Scientist: The target is the C-terminal part of sporulation initiation factor Spo0A from Eubacteriales: MSMRNIYRKIAKEHGITASEVKREMQGAIDYVYNKIDKSESEKIMQESIPRKGGIPTTEEFIKSLAHKIKR

The starting antibody Fv, with heavy (HC) and light (LC) chains each numbered sequentially, is: VH: QVQLVQSGAEVKKPGASVKVSCKAFGYFFLFYYIHWVRQAPGQGLEWVGWINPLSGDTRYAQKFQGRVTMTRDTSISTAYMELSRLRSDDTAVYYCARSFVPFSLIPFDYWGQGTMVTVSS VL: DIQMTQSPSSVSASVGDRVTIACQASQSISSSLNWYQQRPGKAPQLLIYKASTLRSGVPSRFSGSGSGTDFTLTINSLQPEDFATYYCQQYYSYPLTFGGGTKLEIK

Predicted complex (target, then binder):
């Protein structure tokens, strides 16, 4: 399922726009990567997510987790 | 297809602890708060608190602060609520429920089936 | 804490009737209010969020209105499956709080 289809499905479920979904999901990732108070295991997990920038995009994050999680 | 499946009923004595699990299916577990809500027999709904599975951050209703601990295991998409120093008025069905984003909307769109916790001597 | 007061606590009605359930907040919550339906022995189910927005898949005979402190849930042309308990819930401030519920019974 493409990222566009994922955003549209969530948007329909919650009565908001796909742009709002994308922004909210990215904001959640940004918050977690930027917060100071992290456990050692949290730091290791965050470092393991492949990304081009300093913080993963929602796509990078979901693709990495889909590979690691069976369902 | 979204589903939250909770652990089975528990019978406990006063002073004990209980840990209830809530396993998520069919959605991106990390992008939804898990709330815990309880309902005493024949009574209404009472919010206990939430956990953000992505960050591990929690918020508890003041009434439960110091007795409740919410955790999660992201590798199995499961949230937990542990309530300690149980007393008879903790007897209730405990539900988990999800909400999409931490600070924008808090509708509980999917709920677990509930876990009955009975506290009796 | 924001107290949520529902009225009536119970109502008897017949299939086909219109029923209105009221919910009042102890202070303004803007439109930060949800409505849930709970059938006997089942978990609650979301009907309405943001005071008036129907969840996808909820029948159009359900509607919500209000803002500030006074809110209503209206059920037009009751169906047999609508006999349940209804709860309002505010999400304006922590702790999240529910109304005491309104039990809708068959007459």
């Amino acid at each position: 399922m493409s990222m566009r289809n994922i955003y549209r499905k969530i948007a329909k479920e919650h009565g908001i726009t796909a742009s709002e979904v994308k922004r909210e999901m990215q904001g959640a990732i940004d918050y977690v990567y930027n917060k100071i108070d992290k456990s050692e295991s949290e730091k290791i997990m965050q470092e393991s997510i492949p990304r081009k920038g300093g913080i993963p995009t929602t796509e990078e994050f979901i693709k990495s987790l889909a590979h690691k999680i069976k369902r | 297809q979204v589903q939250l499946v909770q652990s089975g009923a528990e019978v406990k004595k006063p002073g004990a602890s209980v840990k209830v699990s809530c396993k998520a299916f069919g959605y991106f577990f990390l992008f939804y708060y898990i709330h815990w809500v309880r309902q005493a027999p024949g009574q209404g709904l009472e919010w206990v608190g939430w956990i953000n599975p992505l960050s591990g951050d929690t918020r508890y209703a003041q009434k439960f602060q110091g007795r409740v601990t919410m955790t999660r295991d992201t590798s199995i998409s499961t949230a937990y609520m542990e309530l300690s120093r149980l007393r008879s008025d903790d007897t209730a069905v405990y539900y988990c429920a999800r909400s999409f984003v931490p600070f924008s909307l808090i509708p509980f769109d999917y709920w677990g089936q509930g876990t009955m916790v009975t506290v009796s001597s | 804490d924001i107290q949520m007061t529902q009225s009536p606590s119970s109502v008897s009605a017949s299939v086909g009737d219109r029923v209105t359930i009221a919910c009042q907040a102890s202070q303004s919550i803007s439109s930060s209010l949800n409505w849930y339906q709970q059938r006997p022995g089942k978990a609650p189910q979301l009907l309405i969020y943001k005071a008036s927005t129907l969840r996808s898949g909820v029948p159009s005979r359900f509607s919500g209105s209000g803002s500030g402190t006074d809110f209503t849930l209206t059920i037009n042309s009751l169906q047999p499956e609508d006999f349940a308990t209804y709860y309002c819930q505010q999400y304006y401030s922590y702790p999240l709080t529910f109304g005491g519920g309104t039990k809708l019974e068959i007459k």

Colleague: All structures and binding effects here are computed, and confirming them would take experiments.

Scientist: What does L to F at position 54 in HC CDR2 do? The leucine rests against target A28, I29, V32 and F61.

Colleague: This mutant is predicted to bind worse, so the start remains the running best. The phenylalanine cannot be placed reliably, which leaves the cause uncertain, but its rigid ring may fit this hydrophobic patch poorly.

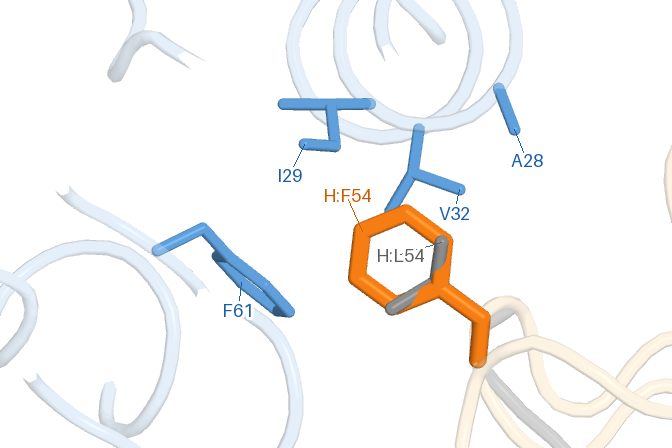
L to F at HC position 54, with the old side chain gray, the new one orange, and target A28, I29, V32 and F61 blue. These views use one predicted model apiece and draw its polar contacts as dashes; a bond that most other predictions lack is treated as absent in the text.

Scientist: What about F to L at position 28 in HC CDR1, with F to K at position 103 in HC CDR3? F28 touches target I6 and I62, while F103 has no stable contact.

Colleague: The pair is predicted to be helpful and becomes the running best. L28 retains I62, and K103 has no steady partner. Target E13 gains a hydrogen bond from HC Y32, but also a nearby like charge, HC D109. These contacts don't reveal which change matters.

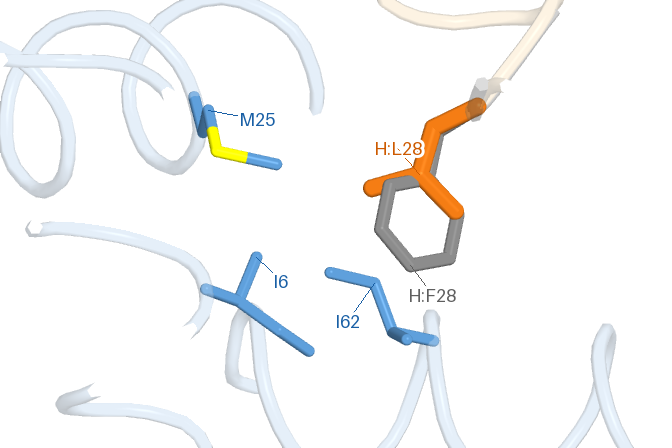
F to L at HC position 28, with target I6, M25 and I62.

Scientist: HC F31, also in CDR1, nestles among target M25, I29, F61 and I62. How does F to L at position 31 fare?

Colleague: It is predicted to bind far worse, so F31 stays. The leucine's placement is uncertain; plausibly, this hydrophobic cluster needs the broader aromatic surface.

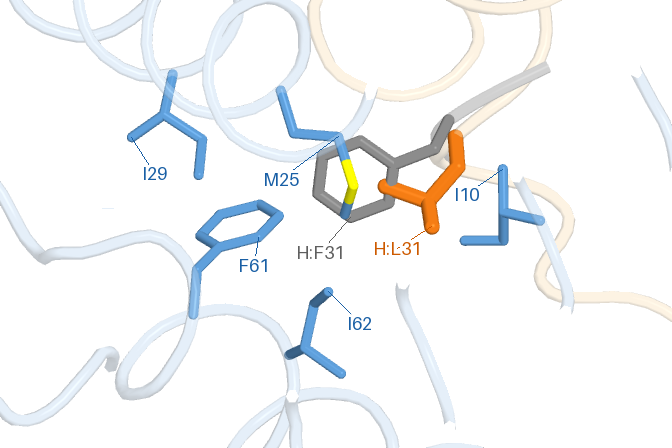
F to L at HC position 31, with target I10, M25, I29, F61 and I62.

Scientist: And P to Q at position 107 in HC CDR3, where proline makes no lasting target contact?

Colleague: This mutant is predicted to bind better and takes over as the running best. Q107 hydrogen-bonds to target H14, which proline's side chain cannot do, and that probably explains the gain.

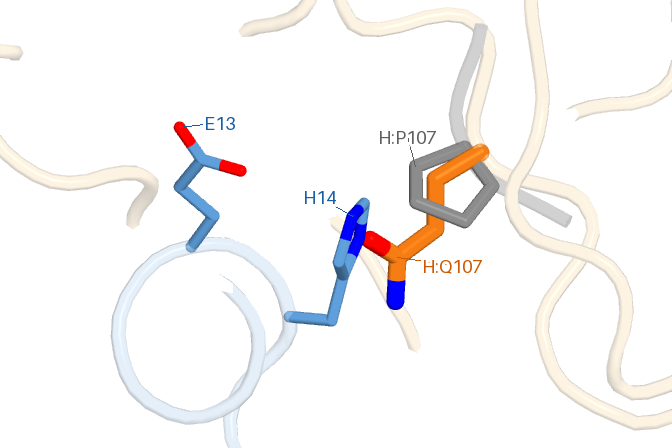
P to Q at HC position 107, with target E13 and H14.

Scientist: Suppose the HC gets Y to A at position 32 and F to Y at position 100. Y32 hydrogen-bonds to target H14, and F100, in CDR3, contacts target I10, H14, I16, V21 and M25.

Colleague: Together they are predicted to be very harmful, and neither is kept. A32 loses contact and Y100 retains only I10 and H14, although HC P102 picks up I16. The lost hydrogen bond or a hydroxyl in mostly nonpolar surroundings could be responsible.

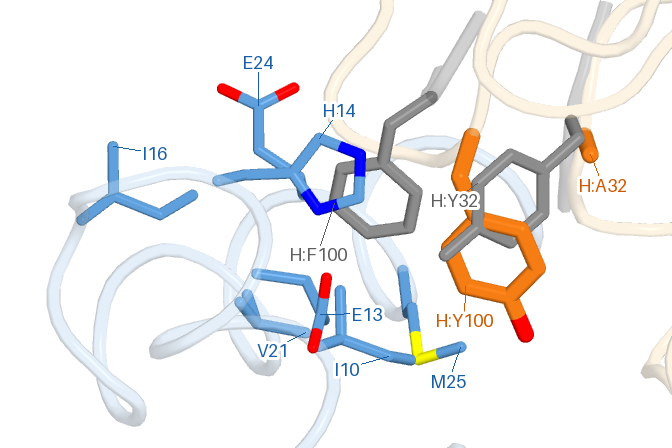
Y to A at HC position 32 and F to Y at HC position 100, with target residues including I10, H14 and M25.

Scientist: Take S to W at HC position 55 with V to H at HC position 101. S55, in CDR2, touches target Y31, and its backbone hydrogen-bonds to target K35. V101 touches target E24.

Colleague: That mutant is predicted to bind far worse and is dropped. W55 lies instead against target V32, Y33, M45, Q46 and F61, while H101 keeps E24. HC D57 loses its hold on Y31, suggesting that the bulky ring disturbs the loop's fit despite its added contacts. H101 may contribute too.

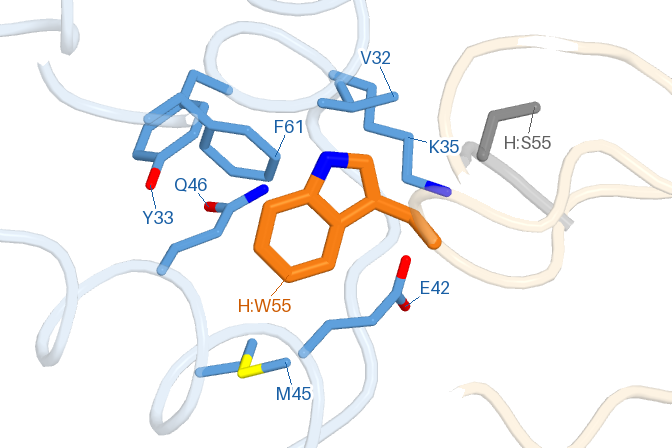
S to W at HC position 55, with target residues including V32, Y33, M45 and F61.

Scientist: What about S to T at HC position 55 alone, at that same contact with Y31 and K35?

Colleague: It is also predicted to be very harmful, so serine stays. T55 trades those partners for target V32. HC D57 gains a salt bridge to K35 but loses Y31, and HC L54 loses target I29. With both larger residues faring poorly, this position seems to need something small.

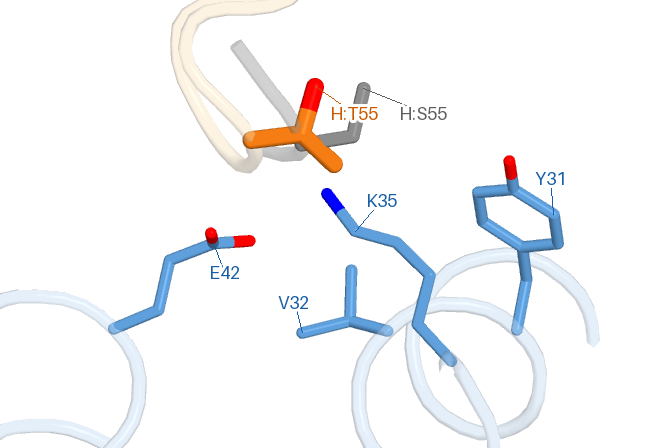
S to T at HC position 55, with target Y31, V32, K35 and E42.

Scientist: In HC CDR3, consider F to M at position 100 and L to F at position 105. F100 covers the target patch around I10, V21 and M25, and L105 touches target I16.

Colleague: Binding is predicted to be far worse, leaving the running best unchanged. M100 reaches only target I10 and H14, while F105 keeps I16. HC F31 loses target I62, and HC V101 loses target E24. Methionine sheds the same contacts as tyrosine, hinting that phenylalanine's shape matters, though neither replacement appears alone.

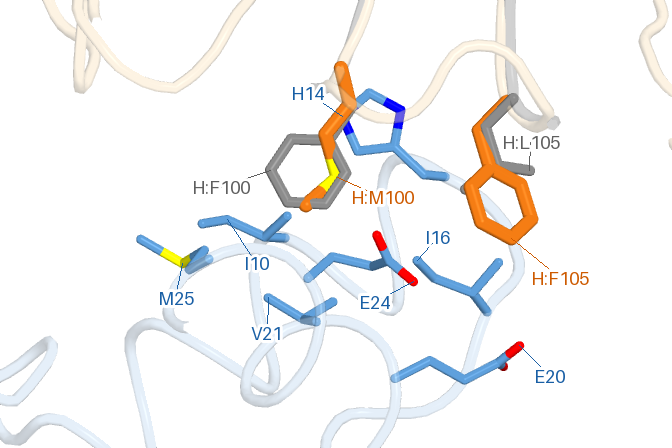
F to M at HC position 100 and L to F at HC position 105, with target residues including I10, H14 and I16.

Scientist: How about P to K at HC position 102 with Q to M at HC position 107? The proline touches target E24, and the glutamine hydrogen-bonds to target H14.

Colleague: Predicted to bind better, this mutant becomes the running best. K102 lies along target I16 and E24 and forms salt bridges with E20 and E24. M107 and HC L105 lean on H14, and HC V101 adds target A28, though L105 leaves I16 and HC Y32 loses its hydrogen bond to H14. Pairing lysine with the acidic helix is a likely benefit, but methionine may share the credit.

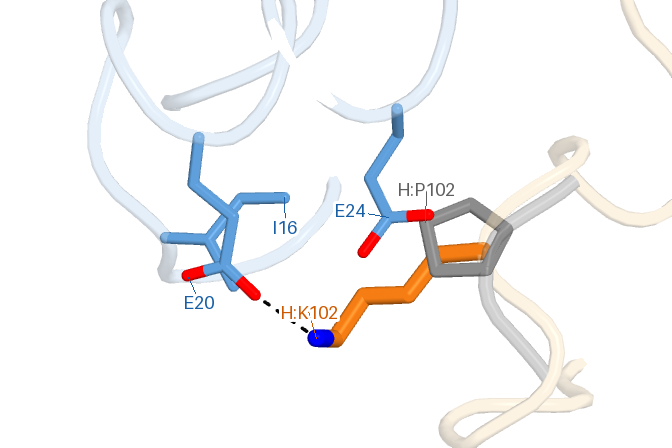
P to K at HC position 102, with target I16, E20 and E24.

Scientist: HC D109 sits near the like-charged target E13, and LC R55 has no steady target partner. What follows from D to N at HC position 109 and R to K at LC position 55?

Colleague: They are predicted to be harmless, without a gain, and aren't kept. N109 only grazes E13, and K55 stays uninvolved. Removing the apparent repulsion brings no evident benefit in this pairing.

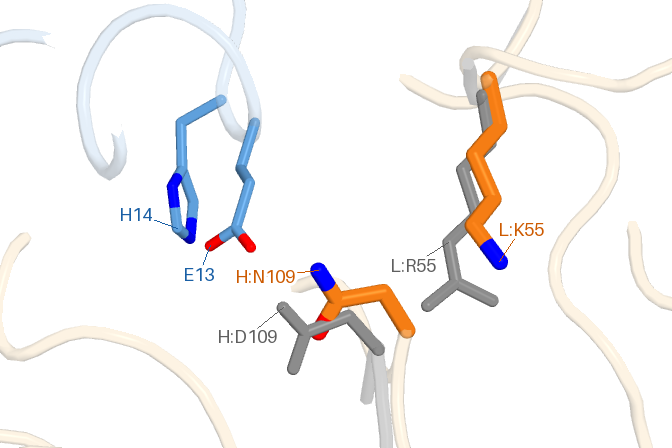
D to N at HC position 109 and R to K at LC position 55, with target E13 and H14.

Scientist: And Y to F at HC position 32 with Y to P at LC position 49? Y32 now just brushes target I10, E13 and H14. Framework residue Y49 touches H14 and hydrogen-bonds to the target G15 backbone.

Colleague: Predicted binding is about the same, so both tyrosines stay. F32 settles against I10 and H14, P49 loses contact, and HC K102 leaves target I16. Gains and losses may cancel.

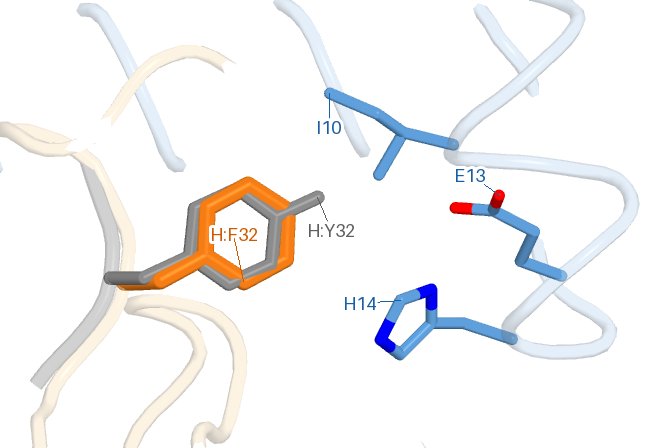
Y to F at HC position 32, with target I10, E13 and H14.

Scientist: What of L to Q at HC position 105 with K to Q at position 50 in LC CDR2? L105 touches target H14, and K50 hydrogen-bonds to the backbone of target H14 and G15.

Colleague: This pair is predicted to be neutral and isn't carried forward. Q105 hydrogen-bonds to the H14 backbone, Q50 has no stable contact, and HC K102 loses its salt bridge to target E24. The new bond may offset the losses.

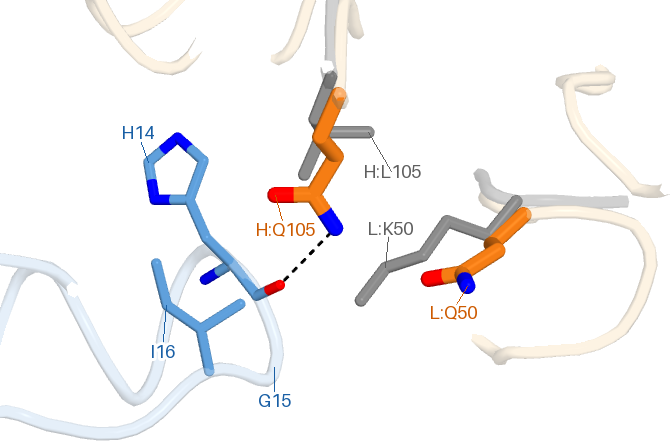
L to Q at HC position 105 and K to Q at LC position 50, with target H14, G15 and I16.

Scientist: Consider I to P at HC position 106 and M to R at HC position 107. I106 has no consistent target contact, while M107 rests on target H14.

Colleague: The combination is predicted to be harmful, so the running best stands. P106 remains without a partner, and R107 hydrogen-bonds to the H14 backbone, a bond LC K50 loses. HC F100 and K102 gain some packing, but HC V101 loses target E24 and A28. Proline may reshape the loop, or arginine may compete with K50.

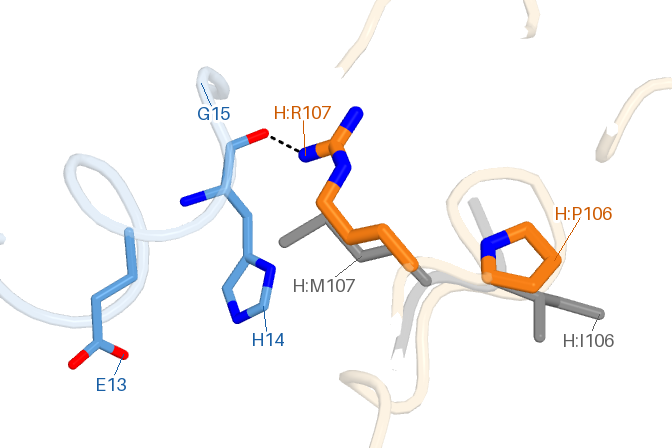
I to P at HC position 106 and M to R at HC position 107, with target E13, H14 and G15.

Scientist: Back in HC CDR2, what about L to V at position 54 and D to E at position 57? L54 contacts target A28, I29, V32 and F61. D57 touches and hydrogen-bonds to target Y31 and forms a salt bridge with target K35.

Colleague: The mutant is predicted to bind worse and is set aside. V54 keeps only V32 and F61, and E57 only the hydrogen bond. HC S55 also loses Y31 and K35. Valine may be too short, glutamate too long, or both.

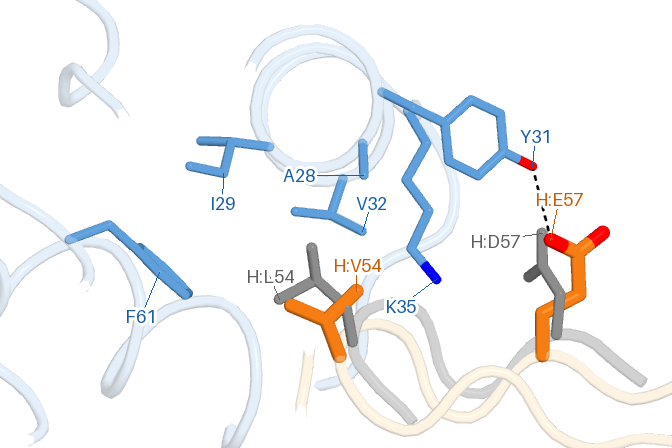
L to V at HC position 54 and D to E at HC position 57, with target A28, I29, Y31, V32, K35 and F61.

Scientist: And K to R at HC position 103, where lysine has no steady target contact?

Colleague: That change is predicted to be harmless but no improvement, so lysine stays. Arginine finds no lasting partner either, probably explaining the tolerance.

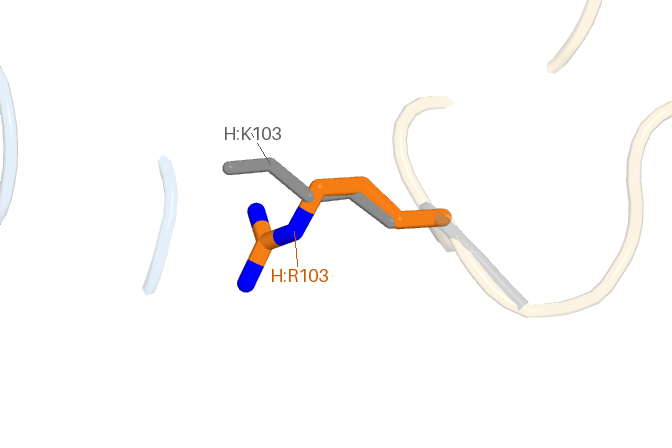
K to R at HC position 103, with no target residue near enough to draw.

Scientist: Which design is best overall?

Colleague: It carries five HC changes: F to L at position 28, P to K at position 102, F to K at position 103, and the successive P to Q and Q to M at position 107. It is predicted to bind far better than the start, with a confidently modelled interface: VH: QVQLVQSGAEVKKPGASVKVSCKAFGYLFLFYYIHWVRQAPGQGLEWVGWINPLSGDTRYAQKFQGRVTMTRDTSISTAYMELSRLRSDDTAVYYCARSFVKKSLIMFDYWGQGTMVTVSS VL: DIQMTQSPSSVSASVGDRVTIACQASQSISSSLNWYQQRPGKAPQLLIYKASTLRSGVPSRFSGSGSGTDFTLTINSLQPEDFATYYCQQYYSYPLTFGGGTKLEIK

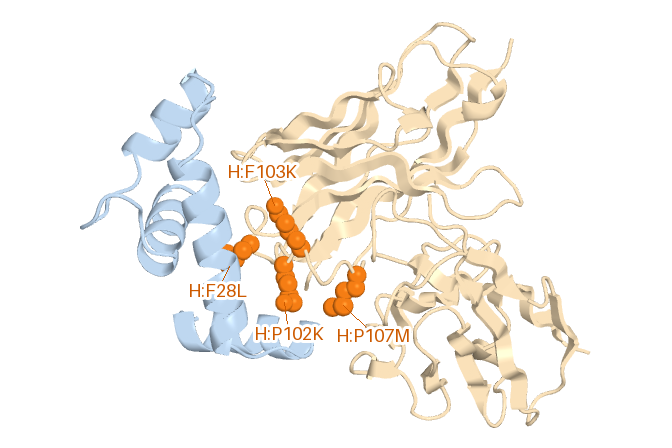
The final complex, with the target pale blue, the binder pale orange, and side chains differing from the start as orange spheres.

Scientist: So what does this target want from a binder?

Colleague: The predictions favor closely fitted hydrophobic residues on the target's helices: HC F31 against M25, I29, F61 and I62, HC L54 against A28, I29, V32 and F61, and probably HC F100 against I10, V21 and M25. They favor a small HC S55, with HC D57, beside target Y31 and K35. From paired changes, they also favor lysine at HC 102 facing target E20 and E24. At HC 107, they prefer a neutral side chain, glutamine or methionine, that reaches target H14.

They argue against shrinking HC F31, enlarging HC S55, or replacing HC L54 or F100, even with similar residues. The HC 103 site and several contacts around target H14 appear more forgiving.